Mutating a nanobody against a Bradyrhizobium neutral endopeptidase

The target is a neutral endopeptidase from Bradyrhizobium, possibly just one domain of it, and the binder is a nanobody (VHH).

Target sequence: MSDPVSTIFEKASVKQGTEMTEAILSIDAFIEGNNQRAPLQIIVFAPERTDQSEYACLVRAPSLLGPDKLIYGIDQEQAKSLAIGFVKRLLKDKRLVDGSGKALKF

Starting nanobody: QVQLQESGGGLVQAGGSLTLSCAVSGLTFSDYTMGWFRQAPGKEREFVAAITPLDGSTYYTDSVKGRFTISRDNAKNTVFLQMNSLKPEDTAVYYCAALYGNAGRAATIEVNYDYWGQGTQVTVSS

Predicted starting complex, target first:
Amino acid sequence: MSDPVSTIFEKASVKQGTEMTEAILSIDAFIEGNNQRAPLQIIVFAPERTDQSEYACLVRAPSLLGPDKLIYGIDQEQAKSLAIGFVKRLLKDKRLVDGSGKALKF
Amino acid sequence: QVQLQESGGGLVQAGGSLTLSCAVSGLTFSDYTMGWFRQAPGKEREFVAAITPLDGSTYYTDSVKGRFTISRDNAKNTVFLQMNSLKPEDTAVYYCAALYGNAGRAATIEVNYDYWGQGTQVTVSS
């Protein structure tokens, strides 16, 4: 199985408001269950310094989260690591497939 | 199912002490910043204290510094609030809350928190 995370990183510039905000993870897939496929989009944006002098990654996953979620860390690397871990938890026990129904591993 | 269950509230005389506990289940406790908030009658809910999961840093609102101590026991998935030298103005419903990540000053902001307990009443009499 290919590594969708590494492929997605190579495409990762997403405009947000008036600024380009770099994505560090982008998943565009489906969740399969009960003979149905629901579309799934997840974007994790690069860590940015917050007003509180901390770092946070924005996680966008409308079908799973509704509103966007900020994941905080002491520094950029911790914020990234925690944000990726958060996505792994969101997808725990879910069957991900591509548009052709081929299983994806994350 | 995530559950946050506060306990330890009650009626206490001014100058007294209480320890609040919050038992947490359904999440990986060691990934969460834990916070205590309180809401007095007719007031907005306000930040009291927070403790980070990775480095154990603590944050307190000014009115409780030196009197309240937040701590956590990751083995028991429990966060505590030791309240000493209680004053009538500490009377409130106290809420435990969980925020994914290692948040510092962001932990003082109510809307950042993912999960909330039901609250426990603390009443401090004169």

The site on the target combines helical residues (Gln78, Leu82, Gly85, Phe86, Arg89), strand residues (Asp51, Glu54, Lys69, Ile71, Tyr72, Gly73) and Ile74 in a loop. Numbering runs sequentially along each chain and follows no antibody scheme.

Nothing here is measured: the structures and the effects on binding all come from computational prediction. Each mutant carries one new mutation in the nanobody and is compared with the reference, meaning the best design so far.

1. Would p.Asp114Pro, in CDR3, help or hurt the interaction with the target? Result: Hurt, and badly, according to the prediction. Asp114 forms a salt bridge with target Lys69, whereas the mutant cannot be placed on the target with confidence. Proline removes the negative charge and also constrains the backbone, so either change could be responsible. The starting design remains the reference.

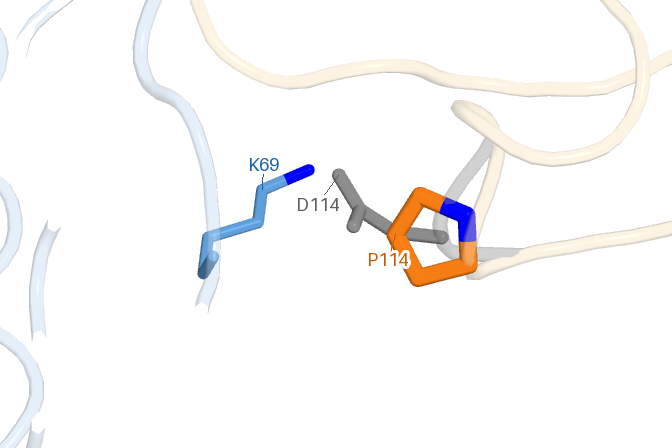
The p.Asp114Pro mutant laid onto the reference pose near target Lys69, with the old side chain gray, the new one orange and target residues blue. Throughout, dashed lines are the polar contacts of just the one model drawn; the description keeps to bonds found in a majority of the models.

2. Is p.Gly26Arg, in CDR1, likely to strengthen binding? Result: No, it is predicted to be about neutral. The backbone of Gly26 hydrogen-bonds to target Arg89, while the new arginine makes no lasting contact. Elsewhere, nanobody Leu54 gains packing on target Ile74, and nanobody Tyr100 loses its hydrogen bond to the backbone of target Phe86. The bond at position 26 seems dispensable, but the mutation offers no advantage and is dropped.

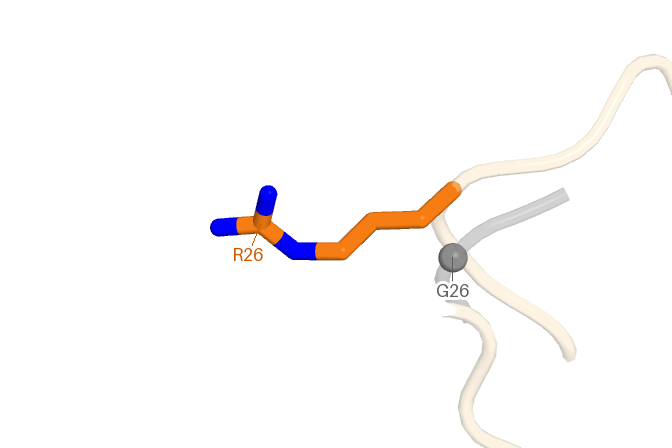
Close-up of p.Gly26Arg, with no target residue near enough to be drawn.

3. What does p.Arg105Tyr, in CDR3, do to affinity for the target? Result: It sharply reduces predicted affinity. Arg105 rests against target Gln52, and its backbone hydrogen-bonds to target Glu54. With tyrosine, no reliable binding pose emerges. A stiff, uncharged ring may be a poor substitute for a flexible, positive side chain beside the target's acidic Asp51 and Glu54. Arg105 stays.

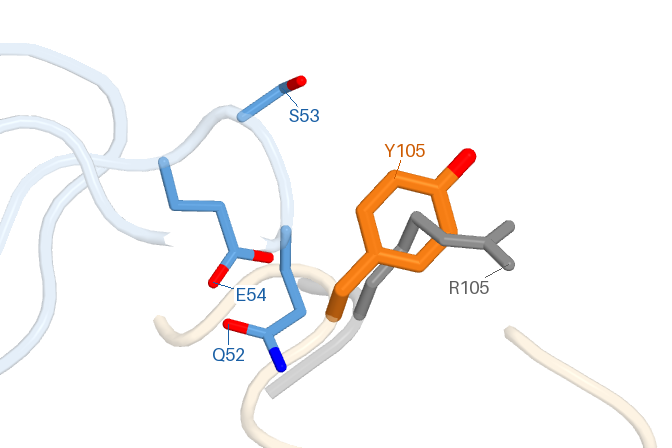
The p.Arg105Tyr mutant laid onto the reference pose, with target Gln52, Ser53 and Glu54.

4. Would p.Asn102Ile, in CDR3, help or hurt the interaction? Result: Hurt, in the model. Like asparagine, isoleucine makes a backbone-to-backbone hydrogen bond with target Tyr72 and packs on target Gln78. The losses lie elsewhere: nanobody Leu54 leaves Gln78, and nanobody Tyr100 gives up its bond to the target Phe86 backbone. The branched, nonpolar side chain may nudge its neighbors out of place. The reference is unchanged.

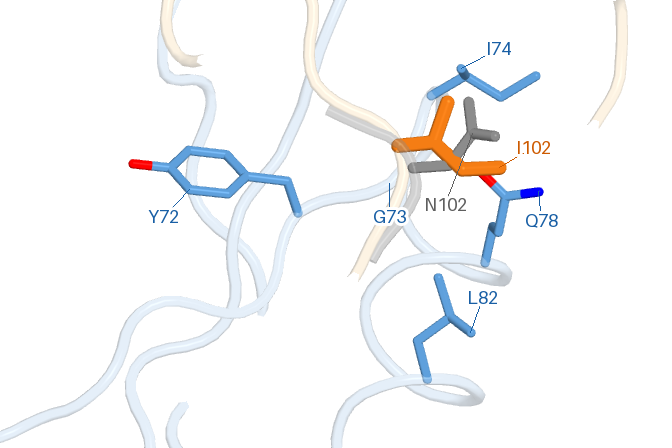
Close-up of p.Asn102Ile with target Tyr72, Gly73, Ile74, Gln78 and Leu82.

5. Is p.Gly101Ala, in CDR3, likely to strengthen binding? Result: No, the prediction is much weaker binding. Gly101 only grazes target Tyr72 and Leu82, yet adding a methyl group leaves the model without a dependable pose. Such light contacts do not explain the loss. There may be no room for a side chain, or the loop may need a backbone shape that glycine adopts most easily. Gly101 is kept.

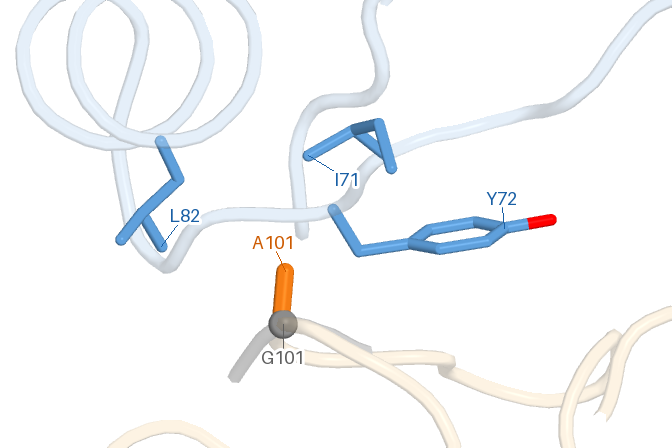
Close-up of p.Gly101Ala with target Ile71, Tyr72 and Leu82.

6. What does p.Leu27Asp, in CDR1, do to affinity? Result: It leaves predicted affinity about where it was. Leu27 just brushes target Arg89. Aspartate packs against that arginine and forms a salt bridge with it, and nanobody Tyr100 gains contact with it too. An exposed charge pair often yields little, because both partners must shed water, and that may be the case here. The mutation is not carried forward.

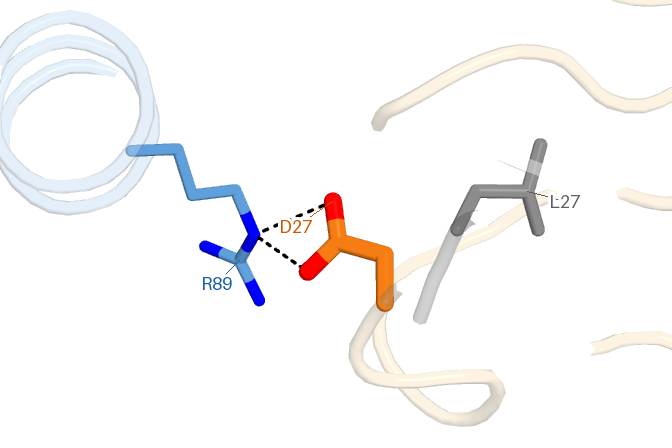
Close-up of p.Leu27Asp with target Arg89.

7. Would p.Arg105Lys, in CDR3, help or hurt the interaction? Result: Neither, really, as modelled. Lysine keeps the backbone hydrogen bond to target Glu54 but lacks arginine's packing on target Gln52, while nanobody Asp55 picks up contact with target Ile74. Set beside the tyrosine mutant, this suggests that a long, flexible, positive side chain matters more than touching Gln52. The reference retains arginine.

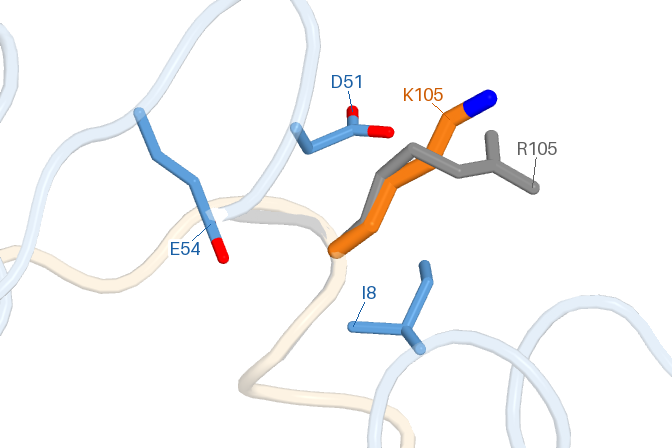
Close-up of p.Arg105Lys, with the reference laid onto the new pose and target Ile8, Asp51 and Glu54 drawn.

8. Is p.Tyr100Leu, in CDR3, likely to strengthen binding? Result: No, it is expected to weaken it greatly. Tyr100 packs on target Ile71, Leu82 and Phe86 and hydrogen-bonds to the backbone of the latter two. The leucine mutant has no convincing pose. Leucine is hydrophobic but lacks the ring and the hydroxyl, so nonpolar character alone appears insufficient for this patch. Tyr100 stays.

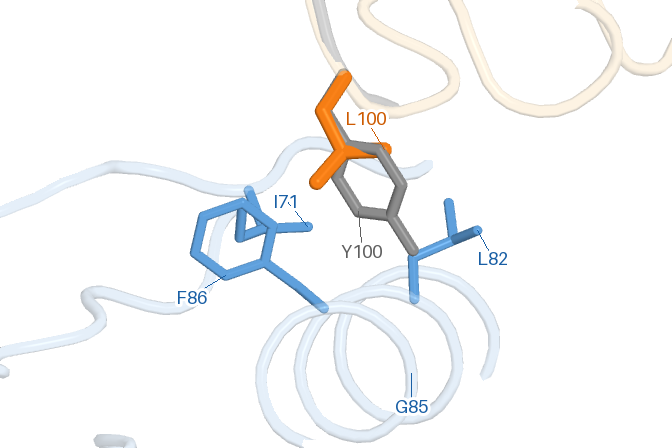
The p.Tyr100Leu mutant laid onto the reference pose, with target Ile71, Leu82, Gly85 and Phe86.

9. What does p.Tyr100Asn, at the same position, do to affinity? Result: It lowers predicted affinity steeply. Tyrosine's packing and hydrogen bonds again give way to an uncertain placement. Asparagine can donate hydrogen bonds, but it is probably too short to reach the target's helix backbone and too polar to cover Ile71, Leu82 and Phe86 there. The mutant is set aside.

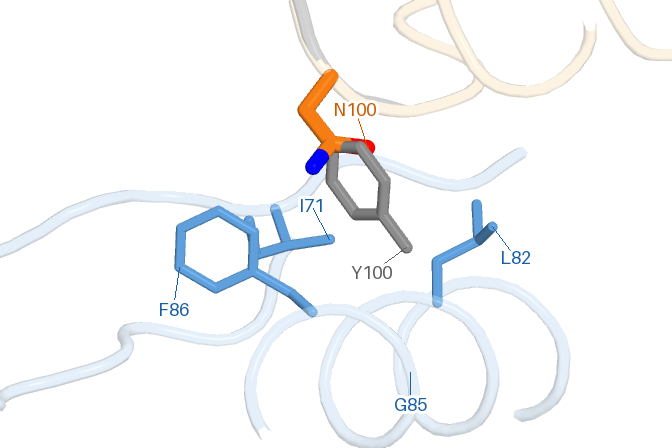
The p.Tyr100Asn mutant laid onto the reference pose, with target Ile71, Leu82, Gly85 and Phe86.

10. Would p.Asp31Leu, in CDR1, help or hurt the interaction? Result: Help, the model predicts. Asp31 has no consistent contact with the target, while leucine lightly touches target Leu82 and Arg89. A nonpolar side chain may extend the hydrophobic patch around Leu82, though contacts this faint explain the gain only in part. This mutant becomes the reference.

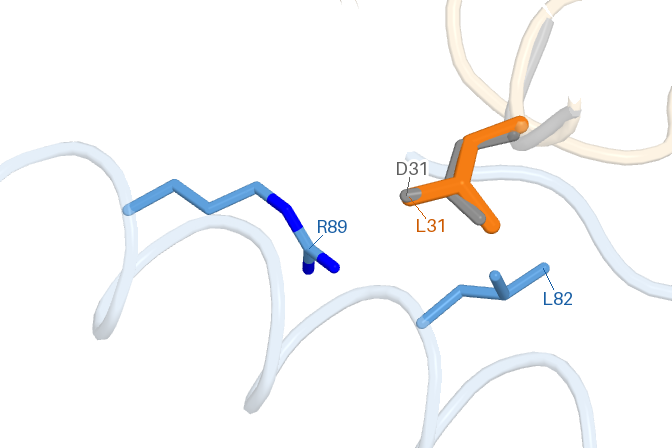
Close-up of p.Asp31Leu with target Leu82 and Arg89.

11. Is p.Asn102Leu, in CDR3, likely to strengthen binding? Result: No, computed binding is far weaker. In the new reference, Asn102 packs on target Ile74 and Gln78. Leucine keeps the backbone bond to target Tyr72 but loses both packing contacts, and nanobody Leu54 comes away from Gln78, as it does with isoleucine here. Both results suggest that this spot suits a compact, polar side chain better than an aliphatic one. Asn102 is retained.

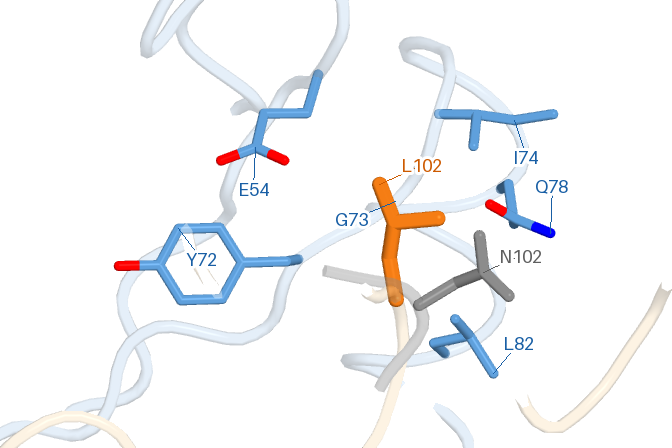
Close-up of p.Asn102Leu with target Glu54, Tyr72, Gly73, Ile74, Gln78 and Leu82.

12. What does p.Gly104Asp, in CDR3, do to affinity? Result: It causes a large predicted drop. The backbone of Gly104 hydrogen-bonds to target Glu54, and the aspartate mutant finds no trustworthy pose. The new carboxylate would sit near that of Glu54, so repulsion is plausible, as is crowding or strain in the loop. Glycine stays.

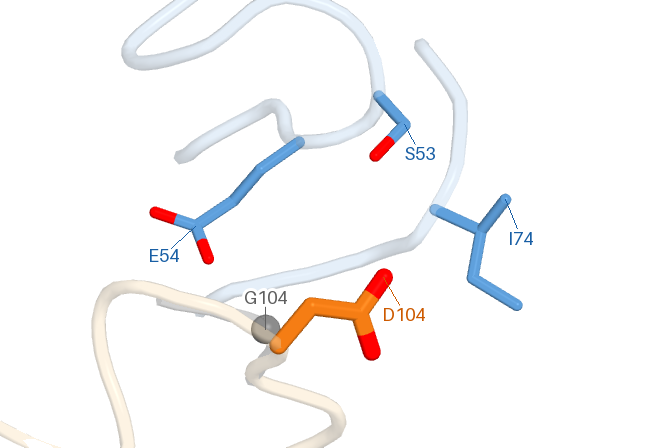
The p.Gly104Asp mutant laid onto the reference pose, with target Ser53, Glu54 and Ile74.

13. Would p.Leu54Gly, in CDR2, help or hurt the interaction? Result: Hurt, by a wide predicted margin. In the reference, nanobody Leu54 lies against Gln78 and Leu82 on the target's helix. Without that side chain, the model cannot settle on a complex. CDR2 probably needs nonpolar bulk here to cover the helix surface. The reference stands.

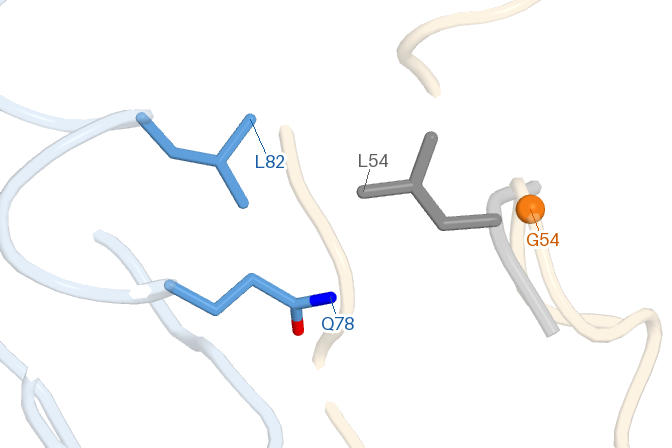
The p.Leu54Gly mutant laid onto the reference pose, with target Gln78 and Leu82.

14. Is p.Leu31Ala, in CDR1, likely to strengthen binding? Result: No, it is predicted to weaken it severely. Leu31 makes only glancing contact with target Leu82 and Arg89, yet the alanine mutant cannot be positioned reliably. Alanine may be too short to reach them, but the starting design holds a pose with an aspartate that makes no stable contact, so the contacts do not account for a loss this large. Leu31 is kept.

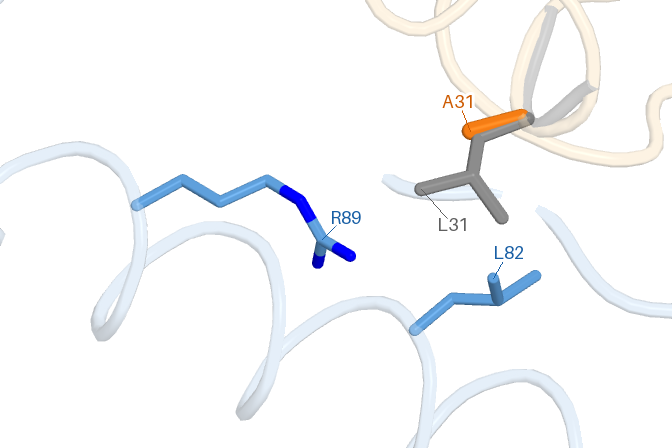
The p.Leu31Ala mutant laid onto the reference pose, with target Leu82 and Arg89.

15. What does p.Tyr100Ser, in CDR3, do to affinity? Result: It reduces it greatly in the prediction. The pose shifts, and serine hydrogen-bonds to target Lys69 in place of tyrosine's contacts with target Ile71, Leu82 and Phe86. Nanobody Arg105 gains packing on target Glu54, but nanobody Leu54 leaves target Gln78, nanobody Ala103 leaves target Tyr72, and nanobody Gly104 loses its bond to Glu54. A hydroxyl without the ring seems unable to anchor the loop. Tyrosine remains.

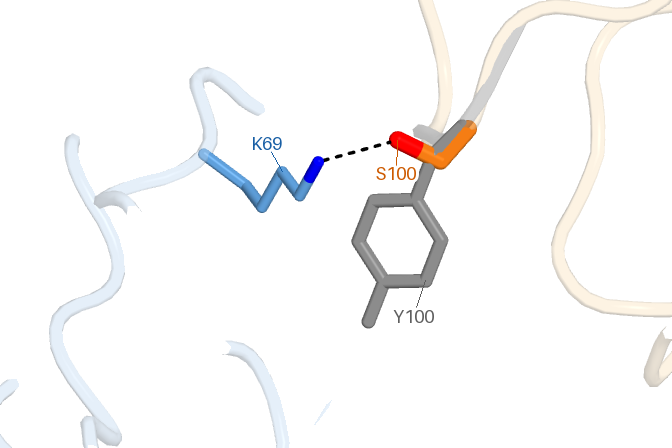
Close-up of p.Tyr100Ser, with the reference laid onto the new pose and target Lys69 drawn.

16. Would p.Leu54Phe, in CDR2, help or hurt the interaction? Result: Help, as computed. Phenylalanine packs on the same target residues as leucine, Gln78 and Leu82, and nanobody Asn102 gains contact with target Gly73. The broader ring probably covers the helix more fully, which fits the heavy loss with glycine at this position. This mutant becomes the reference.

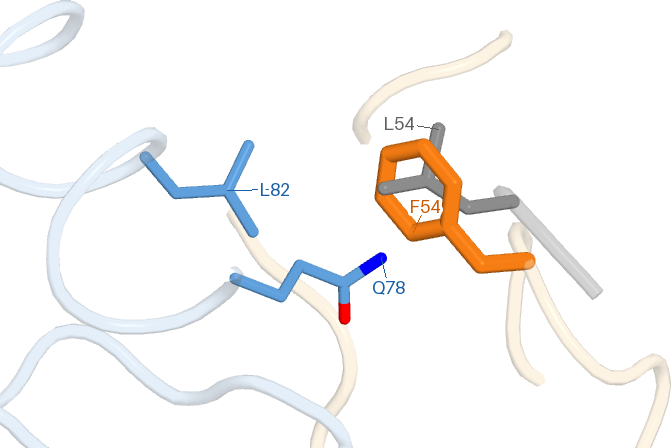
Close-up of p.Leu54Phe with target Gln78 and Leu82.

The best design overall carries p.Asp31Leu and p.Leu54Phe. It is predicted to bind far better than the starting nanobody, and its interface is modelled with confidence.

Final nanobody: QVQLQESGGGLVQAGGSLTLSCAVSGLTFSLYTMGWFRQAPGKEREFVAAITPFDGSTYYTDSVKGRFTISRDNAKNTVFLQMNSLKPEDTAVYYCAALYGNAGRAATIEVNYDYWGQGTQVTVSS

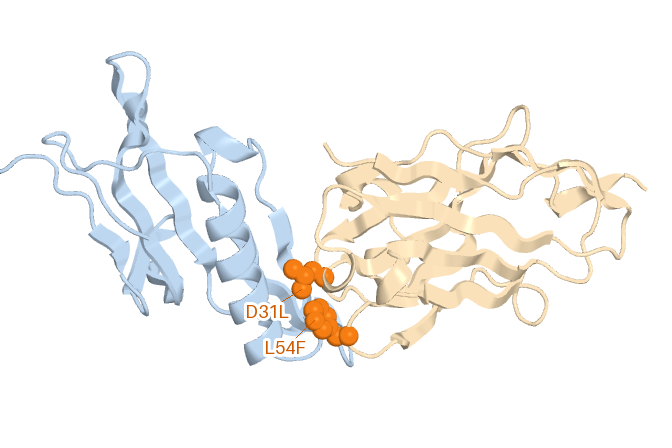
The whole final complex, with the target pale blue, the nanobody pale orange and the side chains changed by p.Asp31Leu and p.Leu54Phe as orange spheres.

What does this target want from a binder? The predictions favor an interface carried mainly by CDR3. Nanobody Tyr100 lays its ring on target Ile71, Leu82 and Phe86 and hydrogen-bonds to the Leu82 backbone. Nanobody Asn102 pairs its backbone with target Tyr72, on which nanobody Ala103 and Ala106 also pack. The backbone of nanobody residues 104 to 106 hydrogen-bonds to target Glu54, with glycine preferred at 101 and 104 and arginine or lysine at 105. Nanobody Asp114 supplies a salt bridge to target Lys69.

Outside CDR3, the predictions favor sizeable nonpolar side chains facing the target's helix: phenylalanine at nanobody position 54, over target Gln78 and Leu82, and leucine at 31. They argue against shrinking nanobody residues 31, 54 or 100, and against alanine at 101, isoleucine or leucine at 102, aspartate at 104, tyrosine at 105 and proline at 114. Arginine at 26 and an added salt bridge from 27 to target Arg89 each bring no predicted gain.